Scientist: The target is an ATPase from Cyanophyceae, possibly just one domain of it. Its sequence is: MNTTSAHGPTSHQPRHDGMESGHHSDPYLERRKPPEPSTCPDCQASFHQGRWSWETPPAGASSHRCPACERIRDGMPAGELTLSGAFLAAHADEVMRLVNNTDDRVRMEHPLERLIDTSGDPATGPVLLRFTGIHATHGLGKALVKAFGGSLEAPYPEPGAPMRAHWQRD

The starting nanobody is: DVQLQESGGGLVQAGGSLRLSCAASGSTSSLFPMGWWRQAPGKEREFVARIIGGSSTSLADSVKGRFTISIDSAENTLALQMNRLKPEDTAVYYCFAYYNTAYWGQGTQVTVSS

A model of the two together, with the target as the first chain:
């Protein structure tokens, strides 16, 4: 099952909520389905009933790396979110607490949507966050706007490229 | 560059209790998921318990009702409370944590005598 991001037609729509409309195909999710049941040898997520989850691993599960761990192994994030602005430097602990709490909640509900790493010093900014999923990337940007204001820029990614979003709050 | 160190293993009589601890050093706040696996001699390593997000837990059927997994207030320390221990619980218990890759402790021996 393949869905194309809006990389064929023109995409001139103005921004509304920080993310352009369109669909972006994810080659890591479009690979062949794992055997059922499977367990990811890295993160220990289970593939059962057509989905990855954190439920108890099934007996006799095959070993099959999940798409999120494959992205991490290959150094191929699905999304990147840059945080910047004077507010970030002044409220670094509060901002990063929201980042981490959001990742905890999202990862629990959506096992393939994960914050990979954080680089940069939030006390001096900017900070770069990398993710295994575009929904985690955009969702965190929206959560930052909701909690702290500022603006989110999330242009539609080129096919095969990660989403590159930017949250700015001065 | 996470390192995991288990403690709390030892020899205990059947029916007794032990509390294992796993301390993480060099970690970030995003060690997720964390858990315990065990390995008896001549057997493959098997799942015991896992905790996700500090509160969402799952346990192997063989230990449900007897073992409890938790993260203490430090959030870098994982615990396994083991009650009503049986000889078949004898194994090396390994702490597991995930942050971009899997991290395993060196293991702590639990021996349950009849």
């Amino acid at each position: 099952m393949n869905t194309t991001s809006a990389h064929g037609p023109t995409s001139h729509q103005p921004r509304h909520d920080g993310m352009e409309s369109g669909h972006h195909s994810d080659p890591y999710l479009e690979r062949r389905k794992p055997p059922e049941p499977s367990t990811c040898p890295d993160c220990q997520a289970s593939f059962h009933q057509g989905r990855w989850s954190w439920e108890t691993p099934p007996a006799g599960a095959s070993s099959h790396r999940c798409p999120a761990c494959e992205r991490i192994r290959d150094g191929m994030p699905a999304g990147e979110l840059t945080l910047s602005g004077a507010f970030l430097a002044a409220h670094a602990d509060e901002v990063m607490r929201l980042v981490n709490n959001t990742d905890d909640r999202v990862r629990m509900e959506h096992p393939l949507e994960r914050l990979i790493d954080t680089s940069g010093d939030p006390a001096t900014g900017p900070v770069l966050l990398r993710f295994t999923g575009i929904h985690a990337t955009h969702g965190l940007g929206k959560a930052l706007v909701k909690a702290f204001g500022g603006s989110l820029e999330a242009p539609y990614p080129e096919p095969g490229a990660p989403m590159r979003a930017h949250w700015q709050r001065d | 560059d996470v390192q995991l160190q288990e403690s709390g293993g030892g020899l205990v009589q059947a029916g007794g209790s032990l509390r294992l601890s796993c301390a993480a050093s060099g970690s970030t706040s995003s060690l997720f998921p964390m858990g315990w696996w065990r390995q008896a001699p001549g057997k493959e390593r098997e799942f015991v318990a896992r905790i996700i997000g500090g509160s969402s837990t799952s346990l192997a059927d063989s230990v449900k009702g007897r073992f409890t997994i938790s993260i203490d207030s430090a959030e870098n320390t994982l615990a396994l409370q083991m009650n009503r221990l049986k000889p078949e619980d004898t194994a090396v218990y390994y702490c597991f944590a995930y942050y971009n890759t899997a991290y395993w402790g060196q293991g702590t021996q639990v021996t349950v005598s009849s």

With both chains numbered sequentially, not by an antibody scheme, where is the site?

Colleague: It spans target loops around Asp42 and Trp54, helical residues including Cys69 and Arg107, and strand residues Gln44 and Ile116. All structures and outcomes here are computed predictions, not laboratory measurements. Each trial is compared with the baseline, the best design so far.

Scientist: The first trial pairs S58Q in CDR2 with Y98F in CDR3. Ser58 grazes the target's Thr56, while Tyr98 lies against its Asp42, Cys43 and Cys69. What happens?

Colleague: Predicted affinity is much higher, and both substitutions enter the baseline. Gln58 hydrogen-bonds to the backbone of the target's Trp54, and Phe98 keeps the tyrosine's partners. A longer polar reach or the removal of a partly buried hydroxyl could explain the gain, but neither is tested alone.

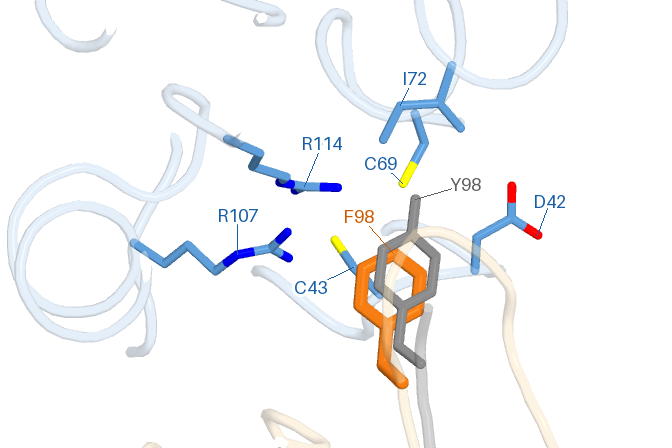
Y98F near the target's Asp42, Cys43 and Cys69, with the old side chain gray, the new one orange and target residues blue. These views use one predicted model apiece and draw its polar contacts as dashes; a bond that most other predictions lack is treated as absent in the text.

Scientist: What about S30Y in CDR1 with I52T in CDR2? Ser30 hydrogen-bonds to the target's Asp104, and Ile52 rests on its Trp54.

Colleague: That is a far poorer predicted binder, so the baseline stays. No reliable bound arrangement emerges, leaving no contacts to interpret. Either substitution, or both, could be responsible.

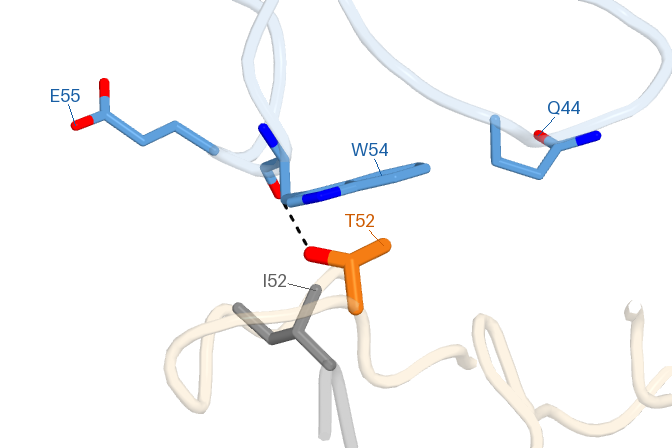
I52T with the target's Gln44, Trp54 and Glu55.

Scientist: In CDR3, Ala102 touches the target's Asp42. How does A102G fare?

Colleague: Predicted affinity is lower. Gly102 makes a backbone-to-backbone hydrogen bond with Asp42, but the binder's Asn100 loses its bond to the backbone of the target's Ile116. The methyl group may help seat the loop, which glycine would leave more flexible.

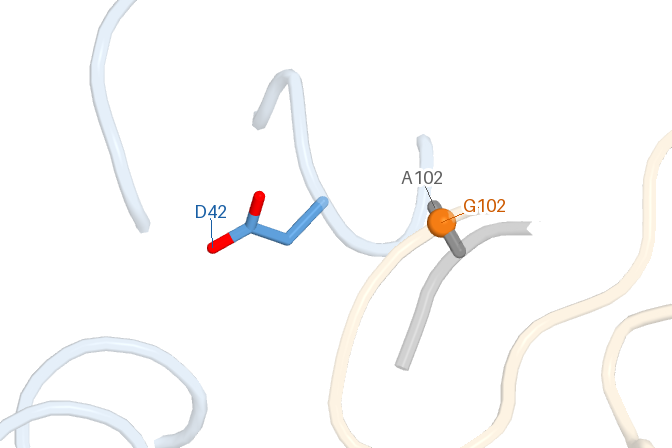
A102G beside the target's Asp42.

Scientist: Arg50 in CDR2 hydrogen-bonds to the target backbone at Gln44, Trp54 and Glu55, and leans on Pro57. What does R50Y do?

Colleague: It makes a much poorer predicted binder. Tyr50 bonds to the Trp54 and Glu55 backbone and lies against Trp54, but lets go of Gln44 and Pro57. A single hydroxyl probably cannot bridge these target segments as arginine's several donors do.

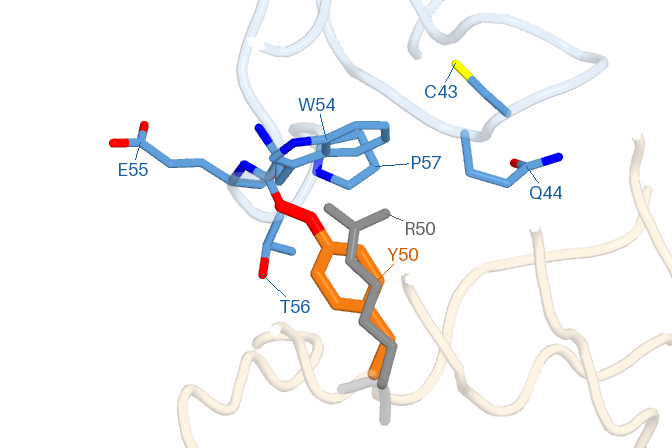
R50Y with the target's Gln44, Trp54, Glu55 and Pro57.

Scientist: And R50S, putting a small side chain in place of that same bonded arginine?

Colleague: Predicted affinity is lower, though less so than with tyrosine. Ser50 makes no lasting contact with the target and is presumably too short. The milder loss suggests that a gap is easier to tolerate here than an ill-fitting ring.

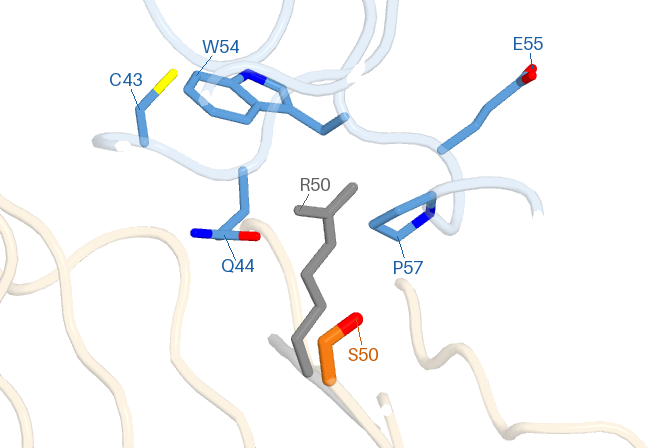
R50S with the target's Gln44, Trp54, Glu55 and Pro57.

Scientist: How about replacing Arg50 and its backbone bonds through R50F?

Colleague: Predicted affinity is far lower, and the complex cannot be modelled with confidence. Phenylalanine brings bulk with no side-chain donor, which plausibly suits exposed backbone poorly. Arg50 stays.

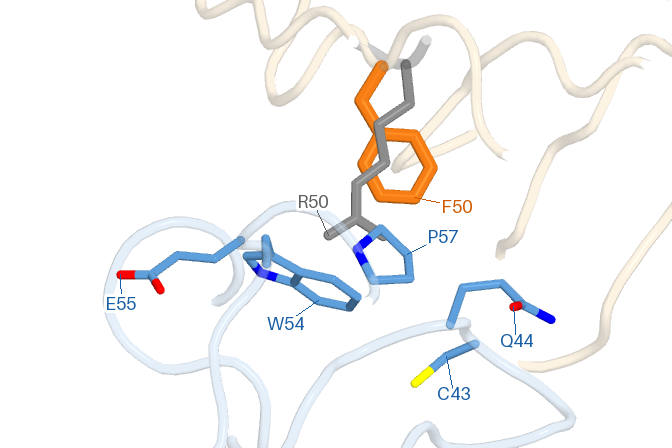
R50F with the target's Gln44, Trp54, Glu55 and Pro57.

Scientist: Tyr99 in CDR3 only brushes the target's Arg107. What comes of Y99R?

Colleague: It is a better predicted binder and becomes the baseline. Arg99 forms a salt bridge with the target's Asp103, bonds to its Leu115 backbone and lies along Arg107. The binder's Ser30 also gains a backbone hydrogen bond with Arg107. These additions apparently outweigh having two positive charges close together.

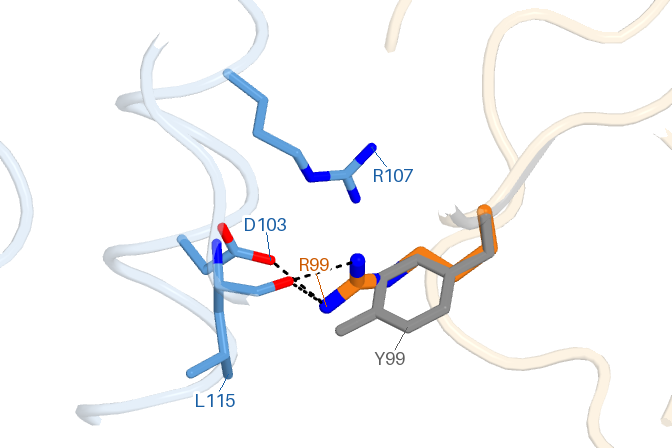
Y99R with the target's Asp103, Arg107 and Leu115.

Scientist: Ser30 now bonds to both Asp104 and Arg107 on the target. What does S30Y do alone?

Colleague: Predicted affinity is lower. Tyr30 rests against Asp104 but makes neither hydrogen bond, and the binder's Arg99 loses its bond to the target's Leu115. A large ring probably sits less well against this charged helix. The earlier pairing with I52T fell further, which hints that Ile52 matters too, although the baseline differed.

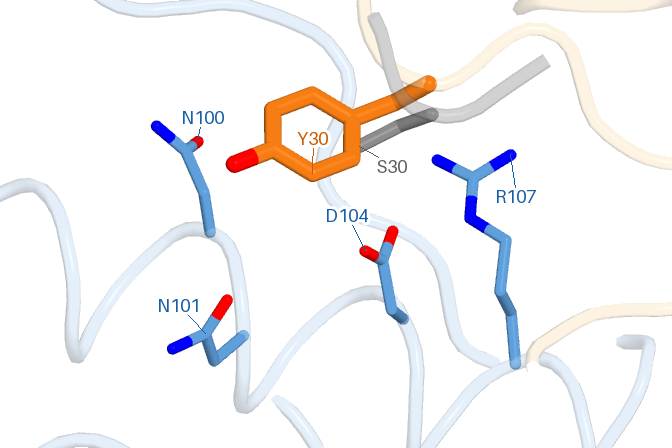
S30Y near the target's Asp104 and Arg107.

Scientist: Gln58 in CDR2 bonds to the target's Trp54 backbone and touches Thr56. What about Q58Y?

Colleague: The result is a poorer predicted binder. Tyr58 lies against Trp54 and Glu55 but gives up the hydrogen bond. The binder's Leu59 gains a backbone bond to Thr56, while Ser30 and Arg99 lose contacts with the target's Arg107. Glutamine's flexible amide seems the better match for this loop.

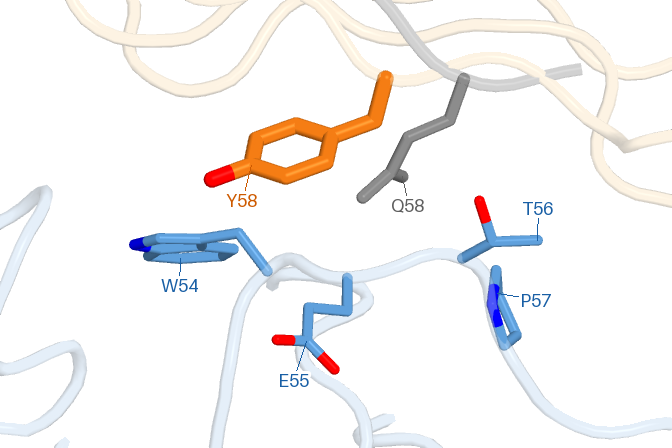
Q58Y with the target's Trp54, Glu55 and Thr56.

Scientist: Back at Ala102, against the target's Asp42, what happens with A102H?

Colleague: Predicted affinity is much lower. His102 actually adds hydrogen bonds, to the target's Asp42 and Pro41 backbone. In CDR1, however, Ser30 loses both of its bonds and Phe32 leaves the target's Trp54. The larger side chain may shift the whole nanobody. With glycine also worse, alanine looks about the size this spot accepts.

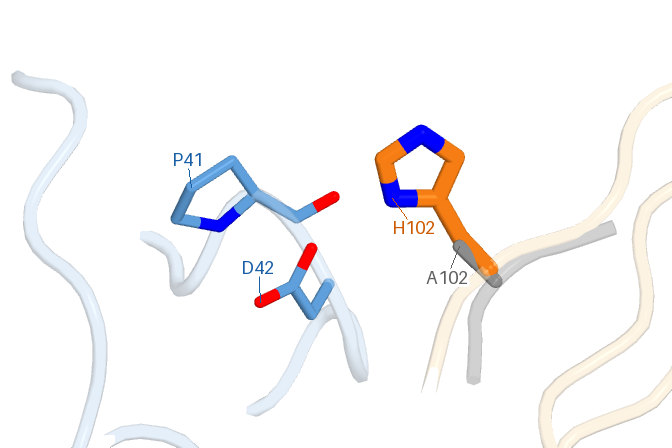
A102H beside the target's Pro41 and Asp42.

Scientist: Consider R50K with F98Y. Arg50 makes its backbone bonds to the target, and Phe98 contacts the target's Asp42, Cys43, Cys69 and Arg114.

Colleague: Together they give a far poorer predicted binder. Lys50 keeps only the Trp54 backbone bond, while Tyr98 retains the Asp42 and cysteine contacts and hydrogen-bonds to Arg114. The thinner network at position 50 fits the earlier losses there, but the restored hydroxyl could also contribute.

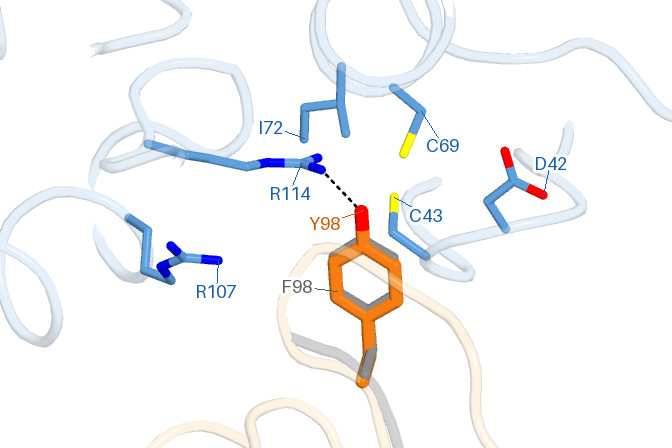
F98Y with the target's Asp42, Cys43, Cys69 and Arg114.

Scientist: And F32I in CDR1 with G53E in CDR2? Phe32 nestles against the target's Trp54, Arg107 and Met108, while Gly53 just skims Met108.

Colleague: Predicted affinity is far lower. Ile32 keeps Met108 and makes a backbone hydrogen bond with Arg107, and Glu53 touches Met108. Both position 32 and the binder's Ile52 lose Trp54. Removing the ring, adding a charge beside methionine, or both may disturb this hydrophobic patch.

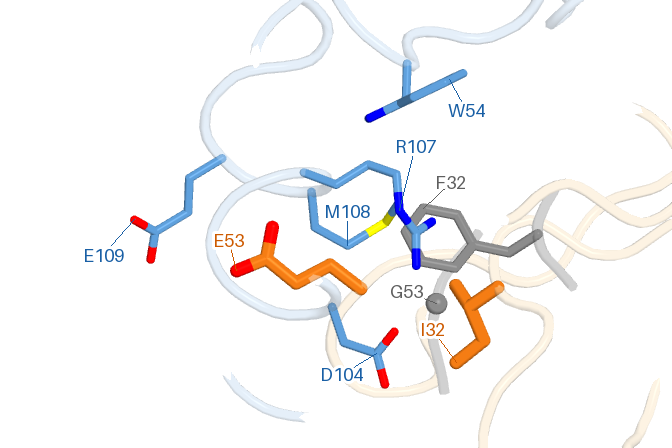
F32I and G53E with the target's Trp54, Arg107 and Met108.

Scientist: Phe96 in CDR3 rests on the target's Gln44. How does F96V turn out?

Colleague: It is a much poorer predicted binder. Val96 has no stable target contact, and the binder's Phe32 comes away from the target's Trp54 and Arg107. The ring likely fills space that valine cannot, supporting the interface beyond its own contact.

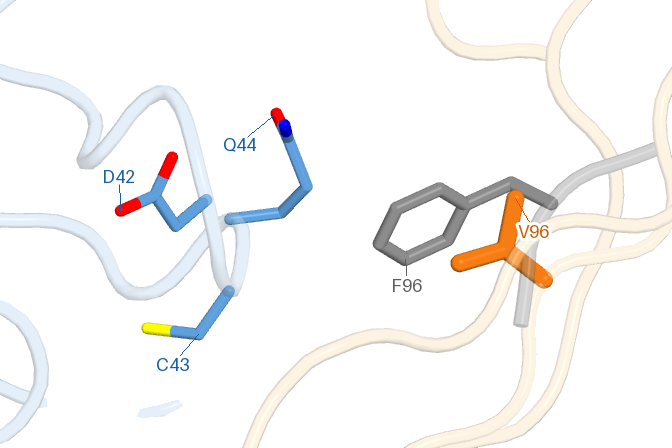
F96V near the target's Asp42, Cys43 and Gln44.

Scientist: The binder's Asn100, in CDR3, touches the target's Ile72 and bonds to its backbone at Leu115 and Ile116. What does N100T do?

Colleague: Predicted affinity is lower. Thr100 sits against Ile72 and Ile116 but makes neither hydrogen bond. Asparagine's amide, which can both donate and accept, seems better suited to that stretch of backbone than a short, branched side chain.

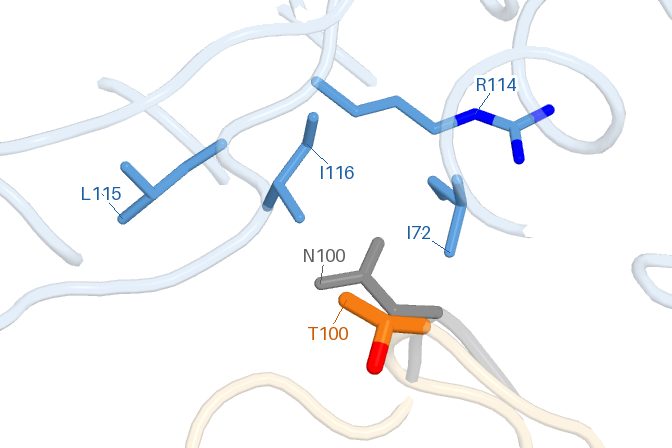
N100T with the target's Ile72, Leu115 and Ile116.

Scientist: Pro33 in CDR1 lies against the target's Trp54. What about P33I?

Colleague: Predicted affinity is higher, so it joins the baseline. Ile33 still touches Trp54, and the contact changes come elsewhere. The binder's Arg99 adds a salt bridge to the target's Asp104, and both Arg99 and the binder's Asn100 gain hydrogen bonds to Arg107. Ser30 loses its bonds, and Arg99 releases the target's Leu115. Isoleucine may fit the tryptophan better or relax the loop, but the contacts don't settle why.

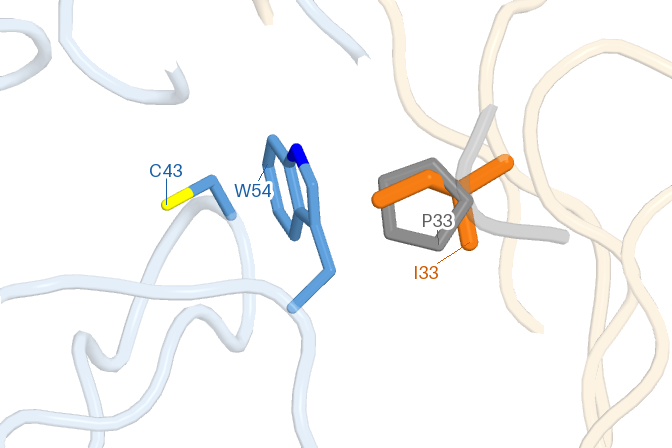
P33I with the target's Cys43 and Trp54.

Scientist: Which design is best overall?

Colleague: The one carrying P33I, S58Q, Y98F and Y99R. It is a far better predicted binder than the start, with a confidently modelled interface. Its sequence is: DVQLQESGGGLVQAGGSLRLSCAASGSTSSLFIMGWWRQAPGKEREFVARIIGGSSTQLADSVKGRFTISIDSAENTLALQMNRLKPEDTAVYYCFAFRNTAYWGQGTQVTVSS

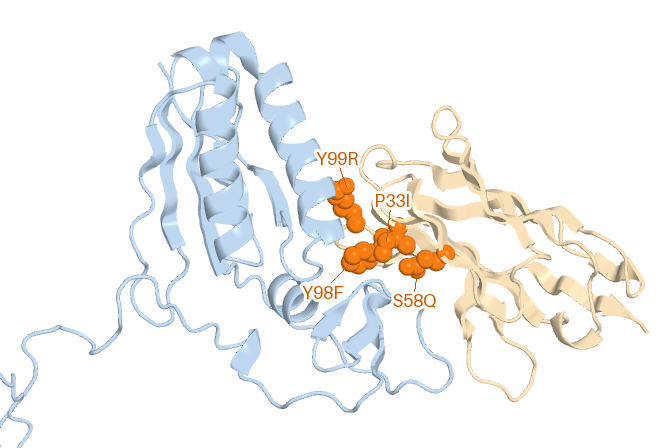
The whole final complex, with the target pale blue, the binder pale orange and side chains that differ from the start as orange spheres.

Scientist: So what does this target want from a binder?

Colleague: The predictions favor polar side chains that reach its backbone: Arg50 for the target's Gln44, Trp54 and Glu55, Gln58 for Trp54, and Asn100 for Leu115 and Ile116. They also favor Arg99's positive charge facing the target's Asp103 and Asp104.

Hydrophobic residues carry the rest. The binder's Phe32, Ile33 and Ile52 surround the target's Trp54, Phe96 covers its Gln44, and Phe98 sits by its Cys43 and Cys69, though positions 32, 52 and 98 are only ever changed in pairs with others. Framework residues Trp37 and Phe47 add untested contacts.

The predictions argue against replacing Arg50, shrinking Phe96, putting tyrosine at 30 or 58, using threonine at 100, or swapping Ala102 for glycine or histidine. They favor a new hydrogen bond only when the rest of the interface stays well seated.